The target is the DOG1 domain-containing protein of Artemisia annua.

Target sequence: MKTPMPFCEELTVVAGSPFVRDMMIVKFQREVDVLLLDEGELRKKAKEIRNRVAERDMLLGELEHLAVFDSASQSICELSKLQTQDLTEVASILVNVMKKQTRASELLGVIENLKKLPY

Starting binder sequence: VRRSKRSKWRELLKILEEFLDTLDLFRDRLKSSGSGDSSDVLGPLPKNLDRAALKLFKSIKKWNE

All structures and outcomes here are computed predictions, untested by experiment.

The first mutant changes the binder's R to N at position 6, L to Y at 20 and L to Q at 42. The predicted outcome is a loss of affinity. Y20 adds hydrogen bonds to the target's backbone at R43 and K47, but the short, neutral N6 forfeits salt bridges to the target's D57 and E64, and Q42 leaves its G109. The losses may outweigh the new bonds. The parent sequence, the best design so far, stays unchanged.

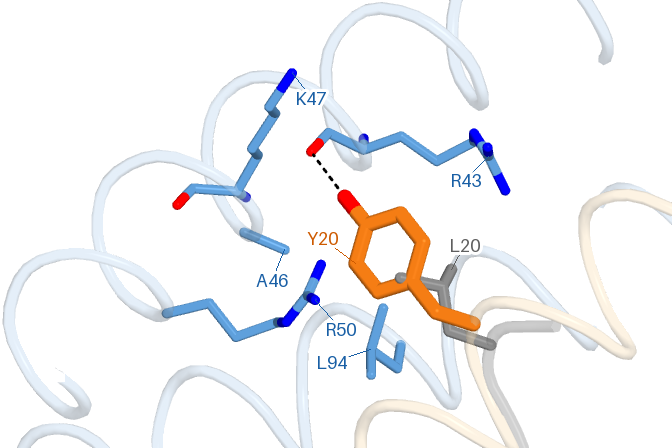
L to Y at position 20 near target R43, K47, R50 and L94, with the old side chain gray, the new one orange and target residues blue. The close-ups each come from a single predicted structure, whose polar contacts are dashed; a bond that most other predictions lack is treated as absent in the text.

The second mutant carries R to M at position 3, L to E at 13 and L to E at 23. On this prediction, binding would be much weaker, and no reliable bound arrangement emerges. The leucines lay against the target's L87 and its L94, V97 and M98, respectively. Burying charges against such nonpolar groups is costly, which may explain the result.

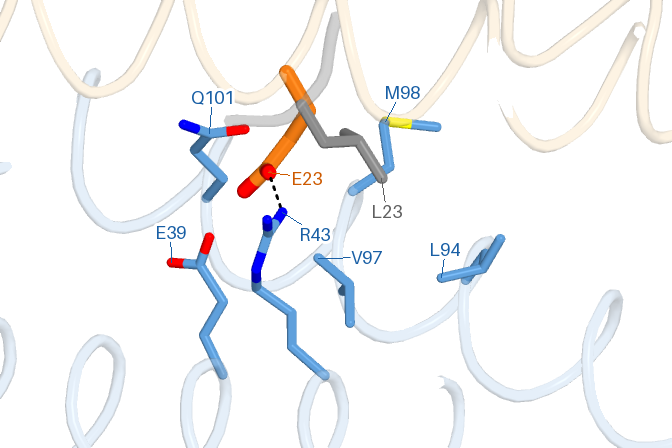
L to E at position 23, with target L94, V97, M98 and Q101.

The variant with R to K at position 6, L to M at 23 and L to A at 49 is predicted to roughly keep its affinity. K6 trades the salt bridges for contact with the target's G61, so those bridges appear dispensable here. M23 preserves nonpolar contact with target V97 and M98, and A49 gives up only a marginal contact. The substitutions are not kept.

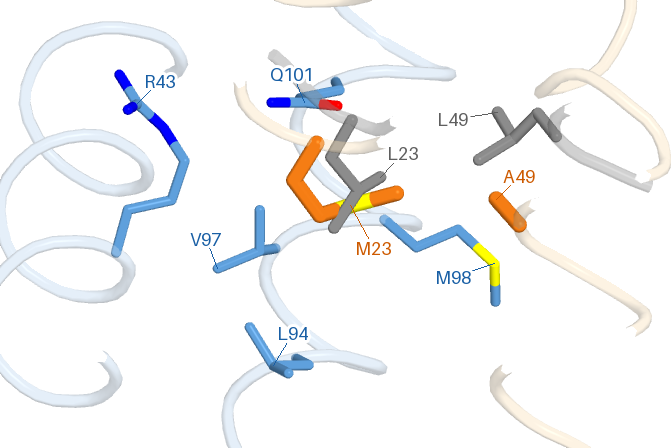
L to M at position 23 and L to A at 49, with target V97, M98 and Q101.

For F to M at position 19 with L to Q at 49, the predicted outcome is a gain of affinity. The flexible M19 covers the target's L94 and M98, as the ring did. Q49 settles against M98, which leucine only grazed, and hydrogen-bonds to the target's Q101. Either substitution may be responsible, and both enter the parent sequence.

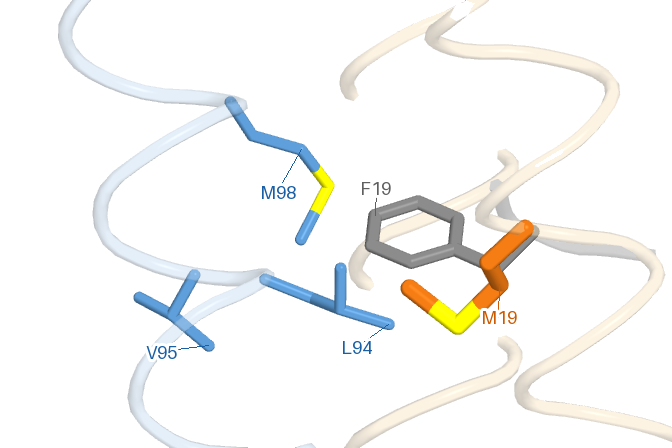
F to M at position 19, with target L94, V95 and M98.

The next mutant combines L to F at position 13, E to K at 17, R to Y at 27 and Q to K at 49. Predicted binding is much weaker. F13 and K49 keep their predecessors' partners, but Y27 cannot form the salt bridge to the target's E39, and K17 brings positive charge near its R50. Poorer charge matching is a plausible cause.

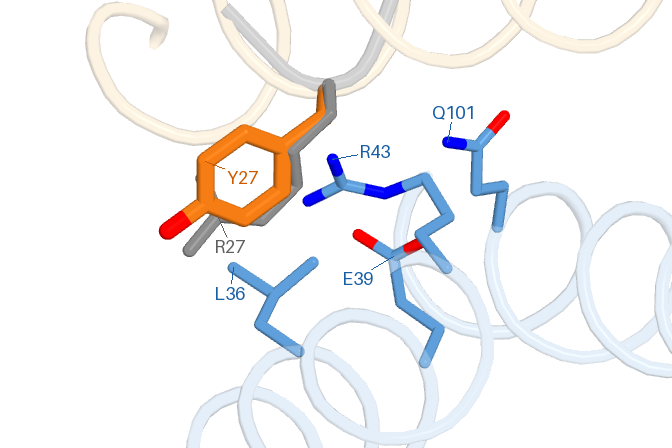
R to Y at position 27, with target L36, E39 and R43.

The variant with E to S at position 17, L to Q at 23 and L to I at 56 is predicted to gain affinity. Q23 stays against the target's V97 and Q101, and its uncharged amide adds a hydrogen bond to the backbone of target L94. S17 and I56 only brush the target's R50 and A91. Although the new bond cannot be singled out as the cause, all three substitutions join the parent sequence.

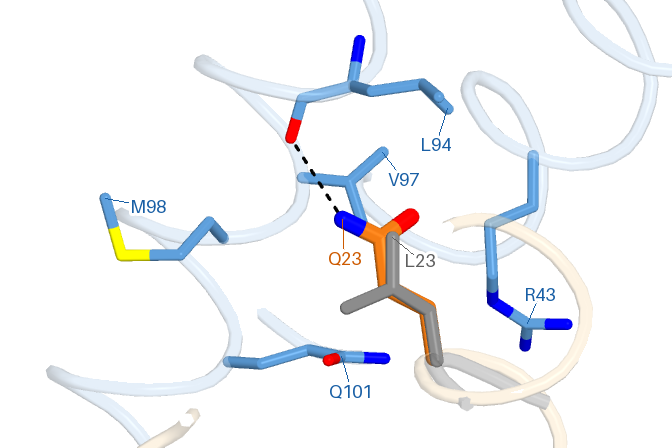
L to Q at position 23, with target L94, V97, M98 and Q101.

For W to F at position 9, L to Q at 16 and L to K at 42, the prediction is a loss of affinity. The smaller F9 reaches the target's V53 but leaves its L60 and S80. Q16 hydrogen-bonds to the backbone of target L87, while K42 finds no lasting partner. The binder's L13 also loses contact with target R50 and A54, so looser packing along this part of the first helix may be the cost.

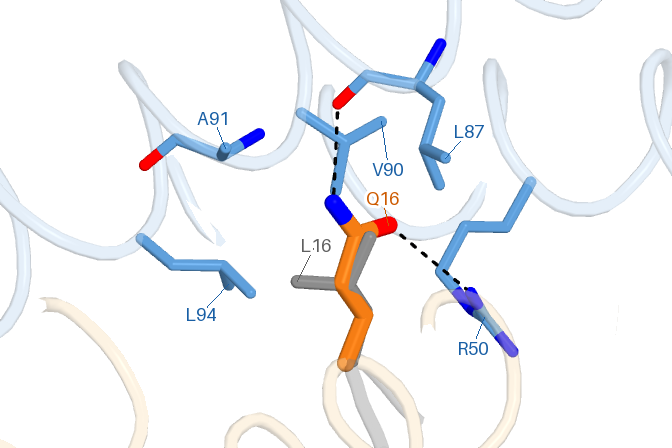
L to Q at position 16, with target L87, V90, A91 and L94.

Another mutant has R to Q at position 10, L to F at 30, A to P at 53 and F to L at 57. On this prediction, binding would be much weaker. Q10 reduces a salt bridge with the target's D57 to a hydrogen bond. F30, P53 and L57 all reach additional target residues, but proline may strain the binder's second helix, and the binder's Q23 loses its bond to the target's L94 backbone.

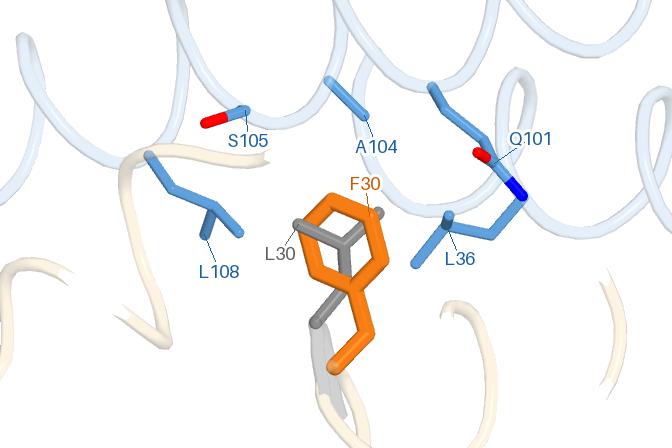
L to F at position 30, with target Q101, S105 and L108.

The variant with L to M at position 16, Q to L at 23 and N to Q at 64 is expected to bind about as well as the parent sequence, which stays. M16 adds contact with the target's L87, and Q64 leaves its T84. L23 exchanges the bond to the target's L94 backbone for contact with M98, suggesting that polar and nonpolar solutions can both serve here.

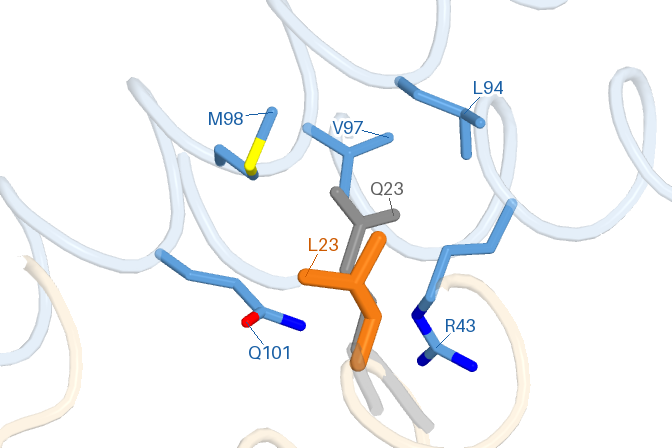
Q to L at position 23, with target L94, V97, M98 and Q101.

For R to H at position 6, L to V at 13 and L to Y at 20, the predicted outcome is a large loss of affinity, with no dependable model of the complex. The original residues engaged the target's D57 and E64, its R50 and L87, and its K47 and L94, respectively. Tyrosine at 20 has now appeared in two losing mutants, but both also replace R6, so the effects cannot be separated.

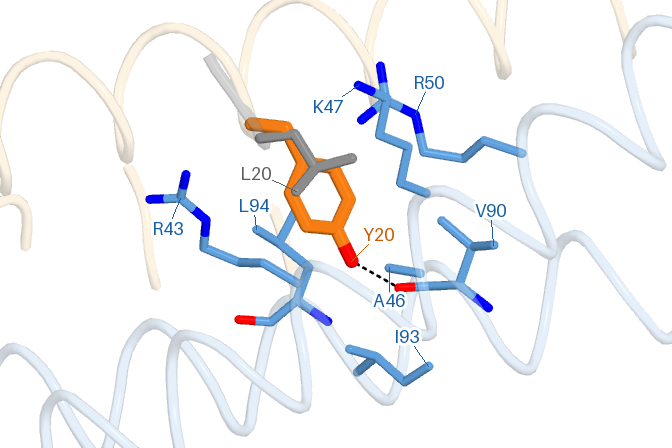
L to Y at position 20, with target R43, A46, K47 and L94.

With S to T at position 17 and I to V at 60, predicted binding is little different. T17 skims the target's R50 as serine did, and V60 still meets its T88. These positions seem indifferent to one carbon more or less, and the parent sequence is retained.

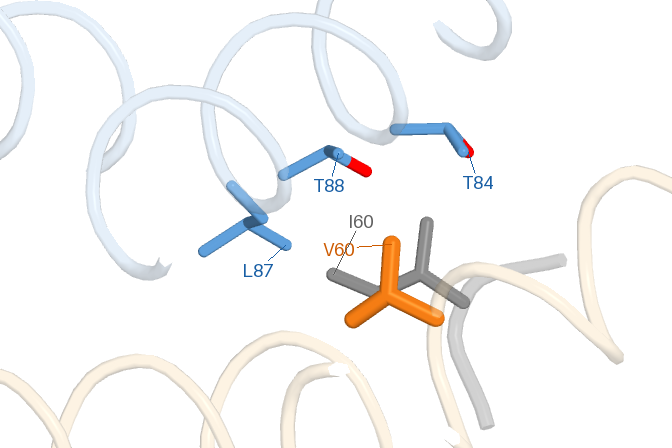
I to V at position 60, with target T84, L87 and T88.

The variant with L to E at position 20, P to E at 46 and I to V at 60 is predicted to gain affinity. E20 keeps contact with the target's L94 while its carboxylate forms a salt bridge with target R50, a good match for this basic patch. E46 hydrogen-bonds to the target's T102, where proline had no steady partner. V60 leaves target T88 and made little difference earlier, so the glutamates are the likelier contributors. All three are carried forward.

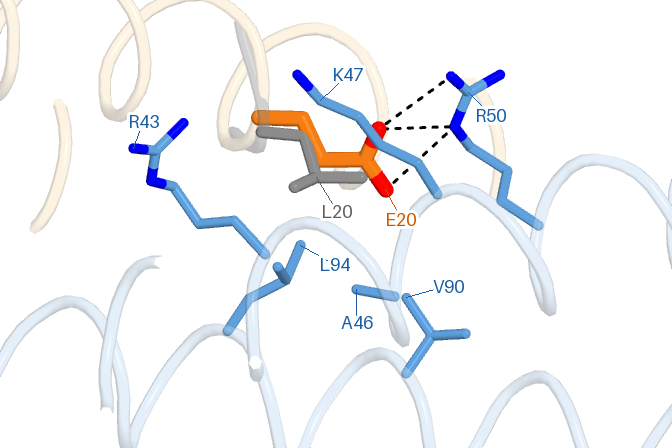
L to E at position 20, with target R43, K47, R50 and L94.

For V to M at position 1, W to L at 9 and E to N at 46, the prediction is essentially no change in affinity. L9 holds the target's Q83 and L87 and trades its L60 and S80 for V53 and D57. M1 moves from target I76 to S80, perhaps compensating, and N46 preserves the bond to target T102. None is adopted.

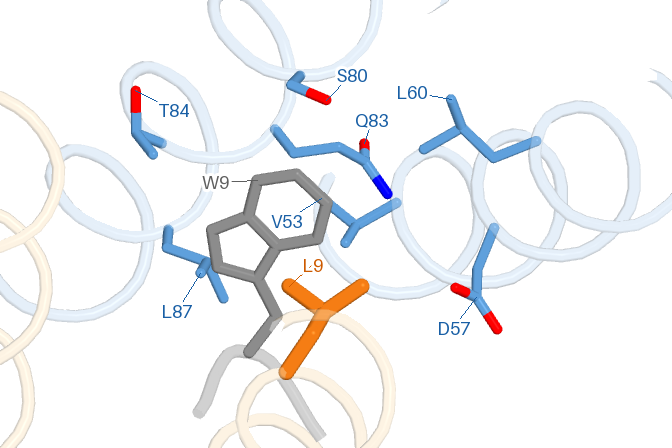
W to L at position 9, with target V53, D57, L60, S80, Q83 and L87.

A further mutant has V to M at position 1, W to I at 9 and Q to F at 23. On this prediction, binding would be much weaker. Here M1 has no stable contact, and the β-branched I9 retains only the target's Q83. F23 spreads across more of the target but loses the bond to its L94 backbone. Poor filling at 9 or excess bulk at 23 could be responsible.

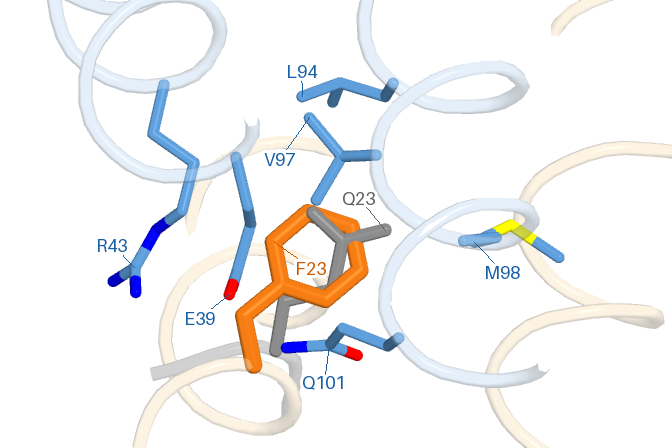
Q to F at position 23, with target R43, L94, V97, M98 and Q101.

The variant with R to N at position 6, L to R at 13, L to V at 16 and F to Y at 26 is predicted to lose affinity. N6 has only a hydrogen bond to the target's E64, although R13 supplies a salt bridge to its D57. Y26 keeps the same partners. The shorter V16 no longer reaches target L94, and the binder's M19 slips off target M98, so this nonpolar strip may be less well covered.

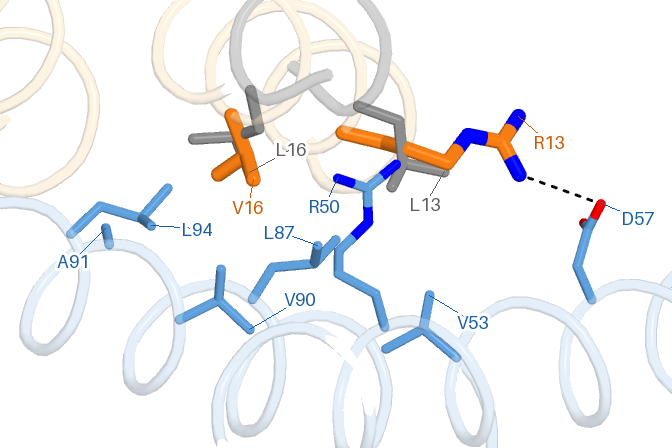
L to V at position 16 and L to R at 13, with target R50, D57, L87, V90 and L94.

For R to Y at position 6, L to M at 12 and A to L at 53, the predicted outcome is a large loss of affinity. Y6 rests against the target's E64 without salt bridges, M12 stays on its L87, and L53 shifts from its M98 to V95. Since the lysine mutant tolerated losing those bridges, the loss of positive charge at 6 or the added bulk at 53 may matter more.

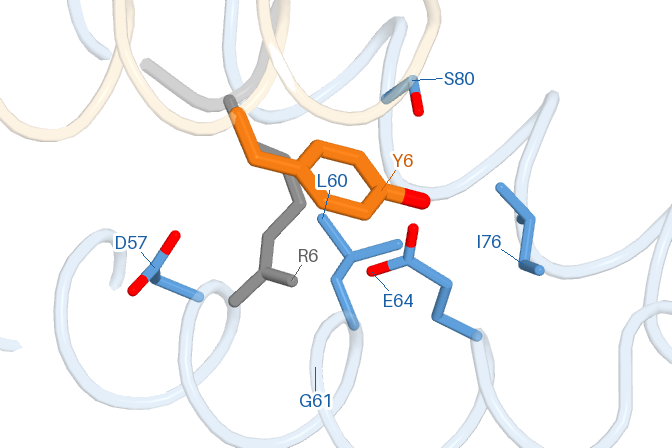
R to Y at position 6, with target D57, L60 and E64.

With R to V at position 10, F to N at 26 and L to S at 30, predicted binding is much weaker, and no bound arrangement can be trusted. Valine cannot pair with the target's D57, and the small polar replacements lack the surface that covered its Q101 and S105. Weakening both ends of the first helix together probably costs too much.

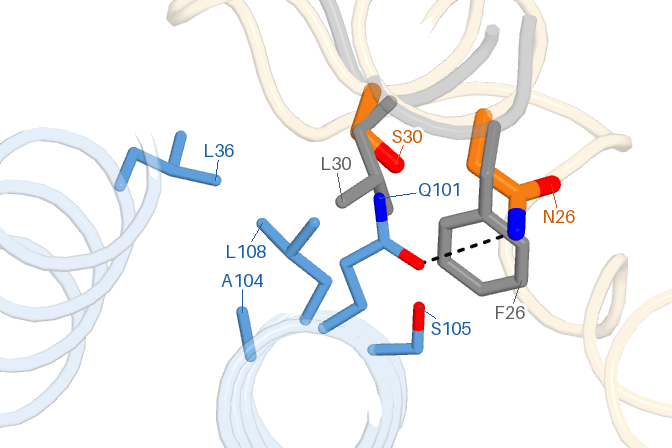
L to S at position 30 and F to N at 26, with target Q101 and S105.

The variant with L to S at position 13, L to Q at 16, S to M at 35 and W to V at 63 is predicted to gain affinity. S13 replaces packing with hydrogen bonds to the target's R50. Q16 bonds to the target's L87 backbone while staying against V90 and L94. M35 has no steady partner, and V63 leaves target L87 but keeps T84. The binder's W9 and N64 gain hydrogen bonds to target T84 and T88. Q16 also appeared in a losing mutant, so its value may depend on its neighbors. All four substitutions are kept.

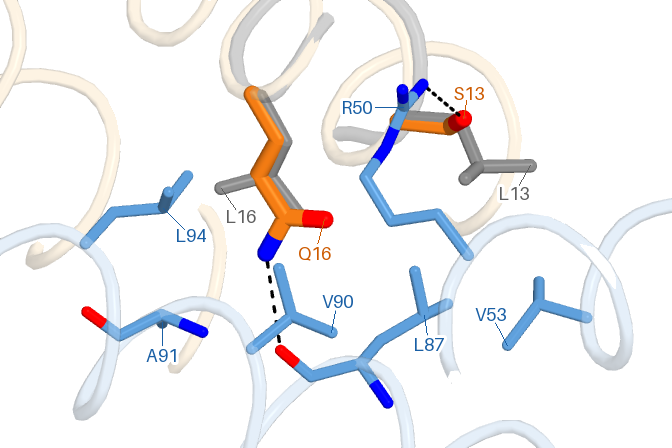
L to Q at position 16 and L to S at 13, with target R50, L87, V90 and L94.

This mutant is the best design overall, with a confidently modelled interface and much stronger predicted binding than the starting binder.

Final binder sequence: VRRSKRSKWRELSKIQSEMEDTQDLFRDRLKSSGMGDSSDVLGPLEKNQDRAALKIFKSVKKVNE

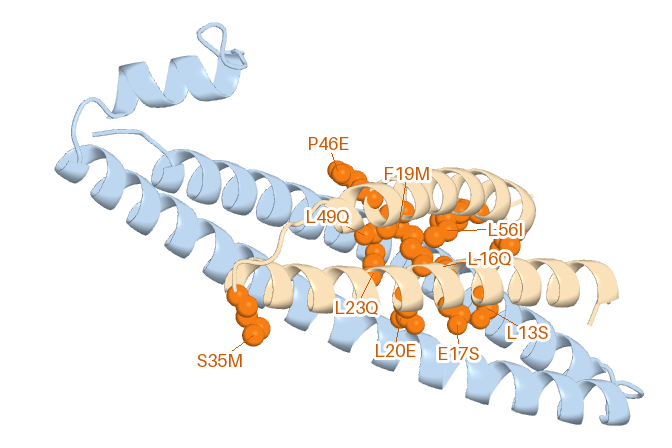
The final complex, with the target pale blue, the binder pale orange and side chains that differ from the start shown as orange spheres.

Against this target, the predictions favor a first helix that covers a nonpolar strip and matches the charges beside it, though no substitution was tested alone. The target's L87, V90, L94, V97 and M98 are met by the binder's W9, L12, Q16, M19 and Q23, with the glutamines combining packing and hydrogen bonds to the backbone. Arginines at 6, 10 and 27 suit the target's D57, E64 and E39, while E20, D24 and a small polar residue at 13 suit its R50 and R43. F26 and L30 cover the target's Q101 and S105. The second helix supports the interface with a polar side chain at 49 near target Q101 and alanine at 53 against target M98.

The predictions disfavor mutants that remove the positive charge at 6, 10 or 27, place tyrosine at 20, put a charge or a ring at 23, replace A53 with proline or leucine, or shrink 26 and 30 together. Touching more of the target is not enough: the favored side chains fit the available space and give their polar groups a partner.